Side-chain replacements in a nanobody designed against ClpS

The target is the ATP-dependent Clp protease adapter protein ClpS from Shinella: MSNGDTVLTPKTTVKPKLERPRLYKVILVNDDYTPREFVVLVLKAVFGMSEETSHRVMLTAHKMGTSVVVVCARDIAETKAKEATDLAKEAGFPLLFQTEPEE

The starting nanobody, numbered sequentially rather than by an antibody scheme, is: QVQLVESGGGLVQPGGSLRLSCAASGFTSDFLFMGWYRQAPGKQRELVARFFSNGETDYADSVKGRFTISGDNAKNTVYLQMNSLKPEDTAVYYCNAVPDNASLRVSELLYWGQGTQVTVSS

Computed backbone of the complex, before any changes:
Amino acid sequence: MSNGDTVLTPKTTVKPKLERPRLYKVILVNDDYTPREFVVLVLKAVFGMSEETSHRVMLTAHKMGTSVVVVCARDIAETKAKEATDLAKEAGFPLLFQTEPEE
Amino acid sequence: QVQLVESGGGLVQPGGSLRLSCAASGFTSDFLFMGWYRQAPGKQRELVARFFSNGETDYADSVKGRFTISGDNAKNTVYLQMNSLKPEDTAVYYCNAVPDNASLRVSELLYWGQGTQVTVSS
């Protein structure tokens, strides 16, 4: 098999066979130390949530222990979870955002 | 542009007192909280006290009963009254602030001052 017959000769047609990348959830983990208002600010600033959605996500984490923040590509999920967790750590709070595969 | 300006640091004898202040300028809104952290040489930065806009306060165990944080929400200013100072309190004290109605940009969510030295000298 040769790829060198002409400079402009079309190569083998490649159909996209790759499924969409495996998606990942970003999970907000509840804790008893981070102020609710700060959680809302992080959700708005890092994840672009509205005020209303941010409160709903925060209250779900409080009630259920965790809340799904967003579902996205792995690299984006990991980057935003780390960004949010690091911001909280810099502010002196143990607030944690994790990632896990969406199944 | 937001700036935090600390003042009131200095040299004091053990058992003495100092009052730190931190004024935020350039805020277009109130703060959610302001607070004080400190870092001694060779140690990690640690929380000292936080003052929330609702009047609630938060203290490290090592300073409870000796330090009092207070604030003037209208002036975006926080104060730290430090009494019964010990050599272990020697550190650079940093102010921080989180705005209440901040921009949605992460870089505008959390601000730090440049720090003020507190030295409790034997």

All structures and binding outcomes described here are computed, and none is measured.

The first variant carries F33→H in CDR1, and its predicted effect is to weaken binding. In the starting design, F33 rests against the target's F38 and F93, whereas the histidine variant has no reliable bound pose. A smaller, more polar ring is probably a poor partner for these phenylalanines.

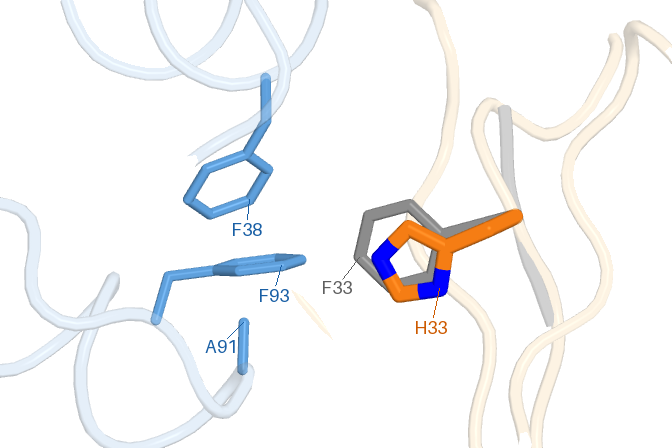
F33→H is overlaid on the earlier pose near target F38, A91 and F93, with the old side chain gray, the new one orange and target residues blue. In every panel, a dashed line is a polar contact in that particular model; a bond that most other predictions lack is treated as absent in the text.

F33→M gives essentially no change in predicted binding. Methionine keeps the contact with target F93 but loses F38. Elsewhere, binder R50 gains hydrogen bonds to the backbone of target A91 and G92, binder F52 reaches F93, and binder Y37 leaves G92. These changes may offset one another, and the starting design remains the running best.

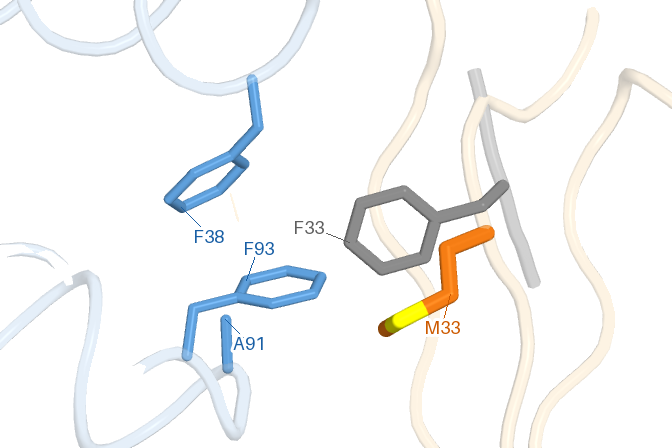
F33→M is shown with target F38, A91 and F93.

With the running best as the baseline, F33→Y + L104→Y lowers predicted affinity for the target. The pair adds a hydroxyl to the ring beside target F38 and F93, and enlarges the CDR3 residue lying against target K44. The variant cannot be placed with confidence, and the loss cannot be assigned to either tyrosine.

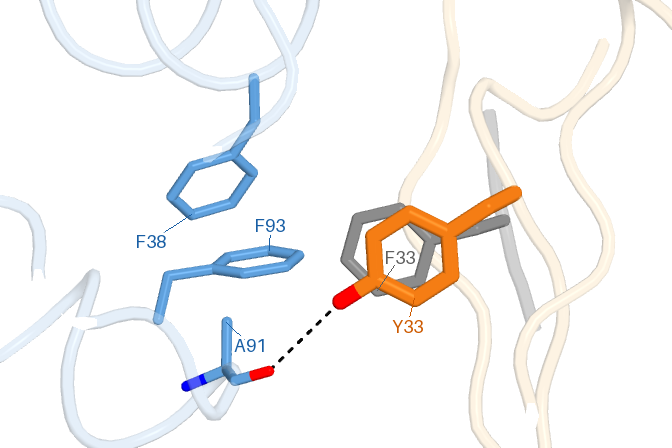
F33→Y is shown with target F38, A91 and F93.

F52→L, in CDR2, seems to diminish modelled affinity. The original ring lies against target P35, and with leucine no dependable pose emerges. Proline often stacks well on an aromatic face, which a shorter, branched side chain may be unable to imitate.

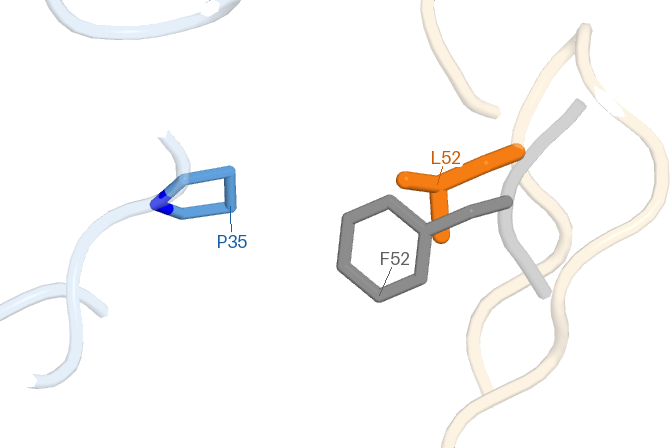
F52→L is shown with target P35.

What L32→W + L109→Y does to predicted binding is weaken it. L32 in CDR1 touches target E37, F38 and L41, while L109 in CDR3 touches target L41 and L87. With both enlarged, the binding geometry is uncertain. Crowding along the target's helices is plausible, although either replacement could be responsible.

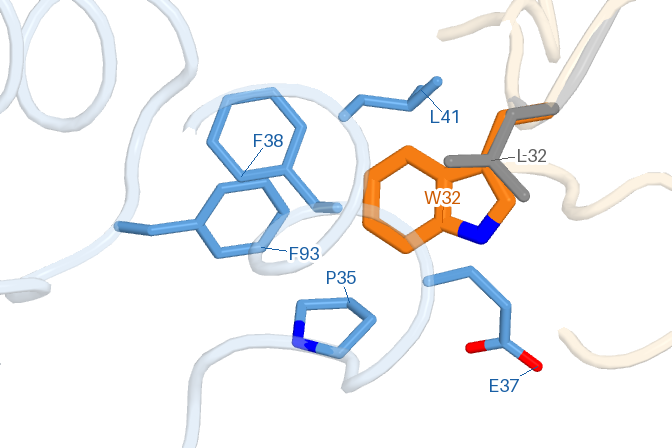
L32→W is overlaid on the earlier pose near target P35, E37, F38, L41 and F93.

L110→D, in CDR3, gives a worse binder in the prediction. The leucine sits against target L87, E90 and A91, and the aspartate variant finds no convincing pose. Aspartate removes nonpolar surface and would bring a negative charge close to E90, both likely to be costly.

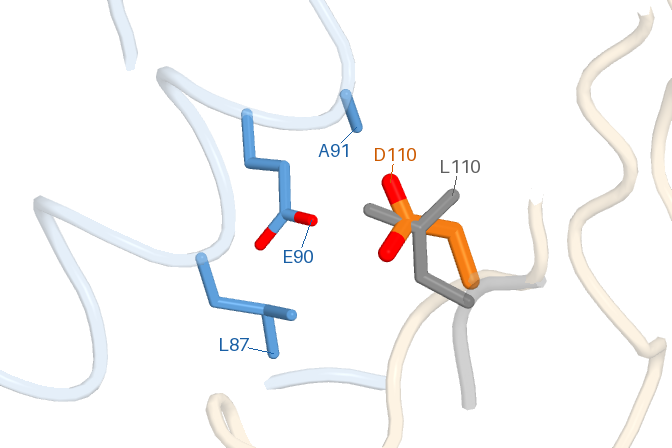
L110→D is overlaid on the earlier pose near target L87, E90 and A91.

Relative to the running best, L104→N + V106→E lowers computed affinity. L104 lies along target K44, and V106 meets target A45, V46 and L87. Making both polar leaves the complex poorly defined. A glutamate would seem ill suited to the nonpolar surroundings of V106, but its effect is not separated from that of the asparagine.

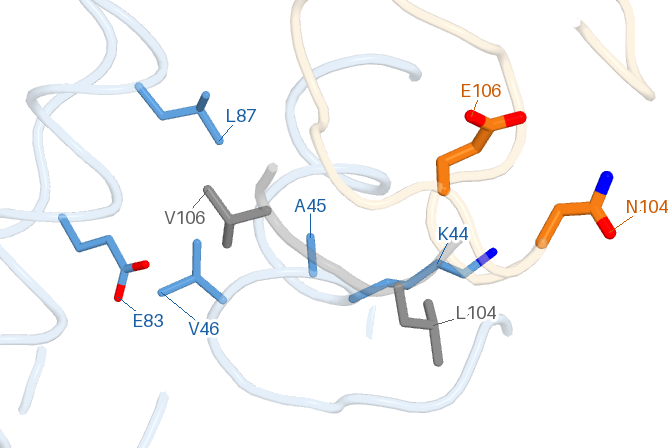
L104→N + V106→E is overlaid on the earlier pose near target K44, A45, V46, E83 and L87.

R50→W + L110→Y appears to diminish predicted affinity. R50 in CDR2 leans on target F93, and L110 occupies the site formed by target L87, E90 and A91. No trustworthy pose is obtained with the two aromatic residues. Either may be too bulky, and tryptophan also removes the arginine's charge and flexibility.

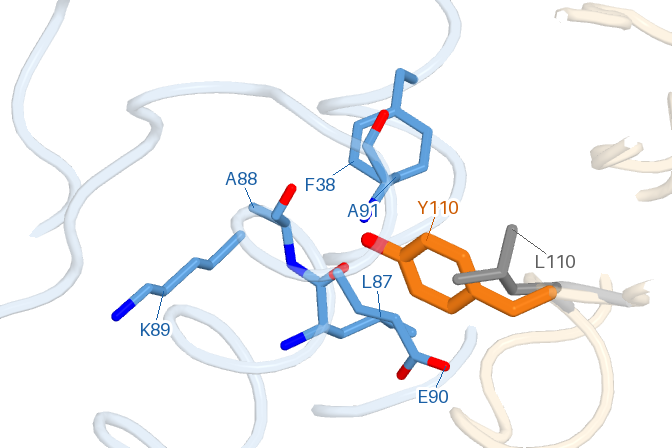
L110→Y is overlaid on the earlier pose near target F38, L87, A88, K89, E90 and A91.

The predicted effect of L110→I is to strengthen binding. Isoleucine meets the same target residues as leucine, L87, E90 and A91, while binder Y37 loses its contact with target G92. The contacts do not explain the gain, though branching closer to the backbone may fit this helical surface better. The variant becomes the running best.

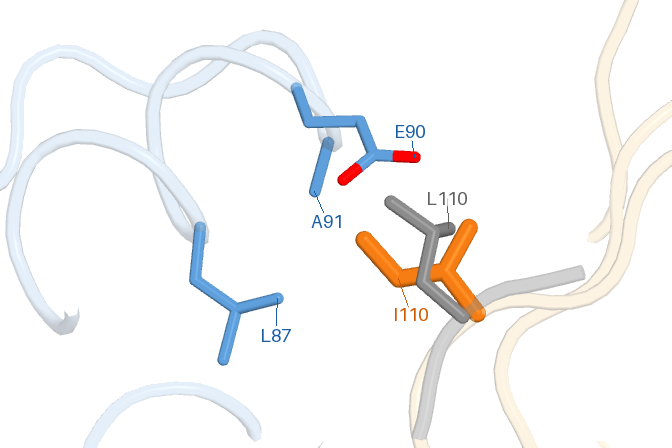
L110→I is shown with target L87, E90 and A91.

P99→L, in CDR3, yields a better predicted binder. Both residues only graze target L41, and the differences lie elsewhere. Binder A102 gains contact with target A45, and binder W112 shifts its hydrogen bond with target E90 to that residue's backbone. Binder V106 and L109 lose contact with target V46 and L87, respectively. Removing proline's backbone constraint may let the loop settle differently. L99 is carried forward with I110.

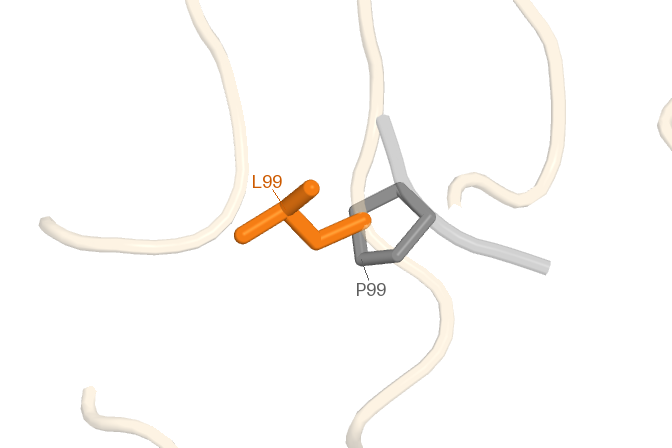
P99→L is shown with no target residue close enough to be drawn.

Against this new baseline, F33→Y + I110→S sharply lowers predicted affinity. In the running best, F33 touches target F93 and I110 covers target L87, E90 and A91, but the variant has no well-defined pose. Serine would leave much of that patch uncovered, a plausible cause, although the accompanying tyrosine prevents a firm attribution.

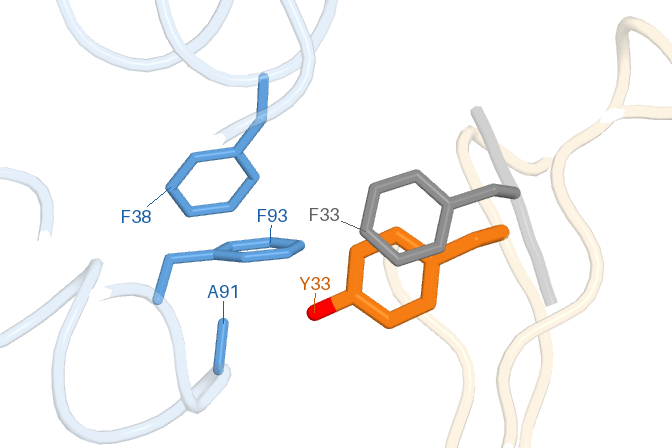
F33→Y is shown with target F38, A91 and F93.

E56→N + A102→Y seems to diminish modelled affinity greatly. E56 in CDR2 has no persistent target contact, and asparagine merely brushes target E37. Tyrosine at 102 meets target K44 and A45, just as alanine does. These contacts do not account for so large a loss. The ring may strain a position suited to a small residue, but the two replacements are not tested apart.

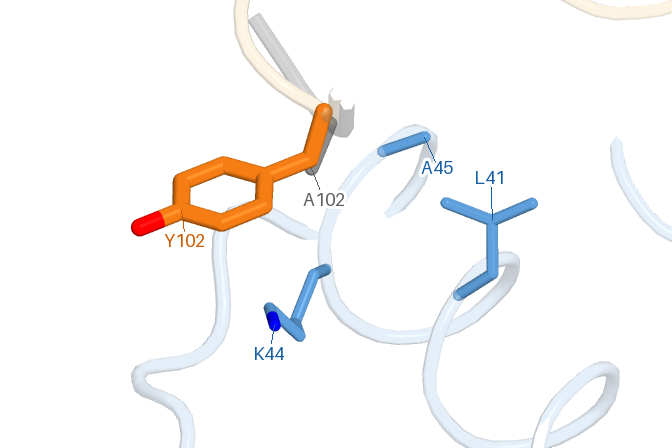
A102→Y is shown with target L41, K44 and A45.

What L32→V is predicted to do to binding is weaken it. Valine retains leucine's contacts with target E37 and F38 and adds L41, while binder W112 loses its hydrogen bond to the backbone of target E90. Touching an additional residue is no guarantee of improvement, and the shorter side chain may fill the site less well.

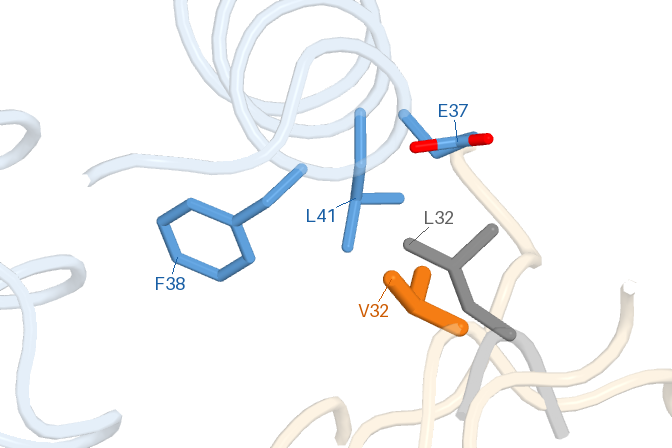
L32→V is shown with target E37, F38 and L41.

R50→Y makes a worse binder, as computed. The arginine lies against target F93, whereas the tyrosine contacts target P35 instead. Binder Y37 regains target G92, and binder V106 loses target E83. Arginine's long chain and flat, charged tip may suit the loop around F93 better than a rigid ring does.

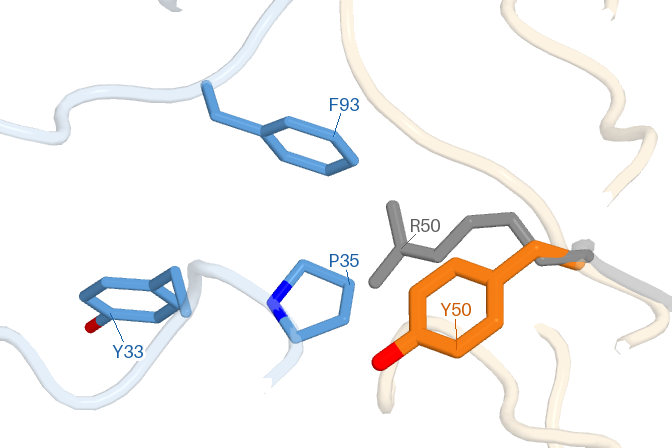
R50→Y is shown with nearby Y33, P35 and F93.

With the running best as the baseline, L32→F + F33→Y greatly raises predicted affinity for the target. F32 keeps the contacts with target E37 and F38 and extends to P35 and F93. Y33 stays against F93, touches target A91 and hydrogen bonds to its backbone. Binder R50 gains hydrogen bonds to the backbone of target A91 and G92, and binder F52 moves from P35 to F93. Binder V98 loses target F38, and binder W112 loses its backbone hydrogen bond to target E90.

The likely explanation is an aromatic cluster around F93, combined with polar groups that satisfy the neighboring target backbone. Neither replacement can take sole credit. Y33 also appears in two unfavorable variants, so its partners evidently matter, and the same R50 hydrogen bonds arise with M33 without a net gain. Both replacements join the running best.

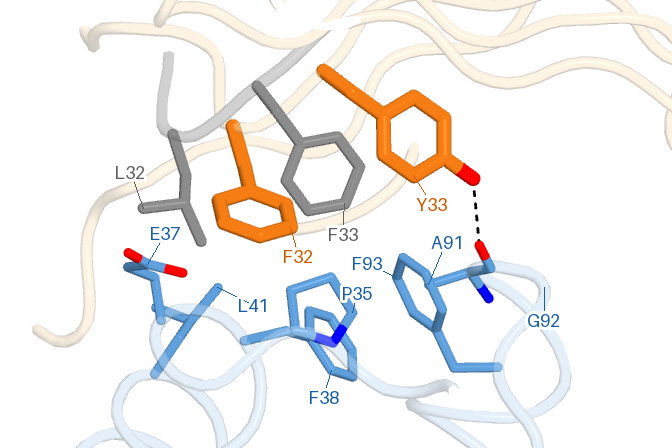
L32→F + F33→Y is shown with target P35, E37, F38, L41, A91, G92 and F93.

F52→W appears to diminish predicted affinity severely. F52 now lies against target F93, as do binder F32, Y33 and R50, and the tryptophan variant has no credible pose. The larger ring may not fit among them. Together with the leucine result, this suggests that both size and shape matter at 52.

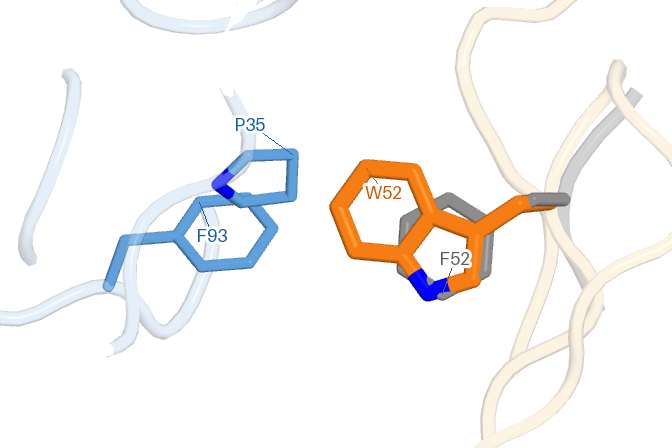
F52→W is overlaid on the earlier pose near target P35 and F93.

The predicted effect of L99→K is to weaken binding substantially. Lysine, like leucine, scarcely reaches target L41, but the rest of CDR3 changes its contacts. V106 gains target A45 and V46, while binder V98, A102 and L109 lose target A91, A45 and L87, respectively. As with proline, the effect seems indirect, with leucine perhaps supporting a loop arrangement that a charged side chain disturbs.

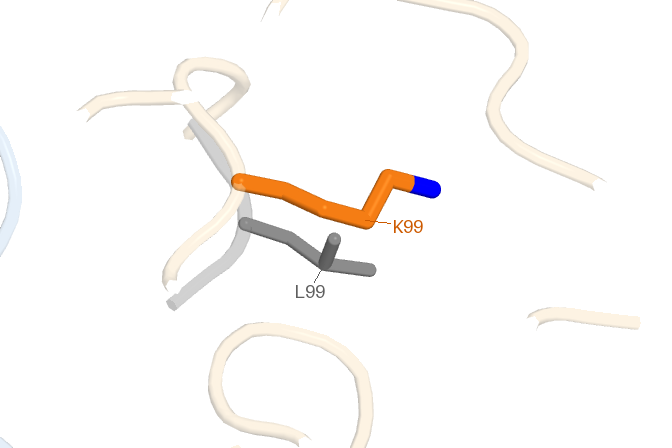
L99→K is shown with no target residue close enough to be drawn.

The best design overall carries L32→F + F33→Y + P99→L + L110→I. It has a confidently modelled interface and is predicted to bind far better than the starting nanobody. Its sequence is: QVQLVESGGGLVQPGGSLRLSCAASGFTSDFFYMGWYRQAPGKQRELVARFFSNGETDYADSVKGRFTISGDNAKNTVYLQMNSLKPEDTAVYYCNAVLDNASLRVSELIYWGQGTQVTVSS

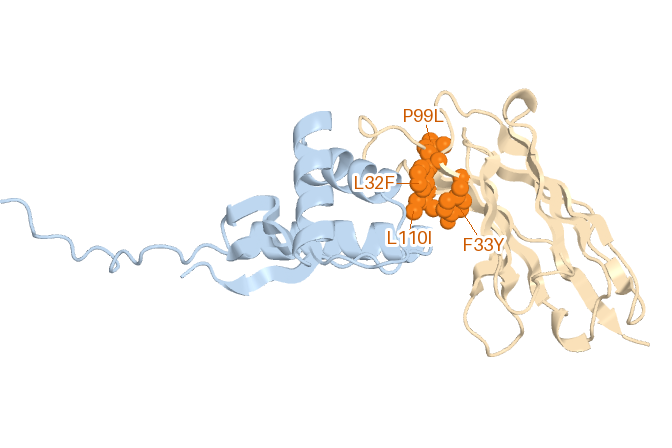
The final complex is shown with the target pale blue, the binder pale orange and side chains that differ from the start as orange spheres.

The predictions favor a binder that surrounds target F93 with well-fitted aromatic side chains. The preferred combination is F32, which also covers target P35, E37 and F38, together with Y33 and F52. The adjacent target backbone calls for hydrogen-bonding partners, supplied by binder Y33 and framework Y37 at A91, and by binder R50 at A91 and G92. Framework W112 adds a hydrogen bond to target E90.

Along the target's helices, the predictions favor aliphatic residues in CDR3. Isoleucine is preferred at 110 against target L87, E90 and A91, with binder V98 on A91, V106 on E83 and L87, L109 on L87, and A102 on K44 and A45. Leucine is favored at 99, apparently for its influence on the loop.

The replacements to avoid, on these predictions, are valine at binder position 32, histidine at 33, tyrosine at 50, leucine or tryptophan at 52, lysine at 99 and aspartate at 110. Evidence from paired replacements is less specific, but also argues against making the nonpolar CDR3 contacts polar or enlarging them to tyrosine.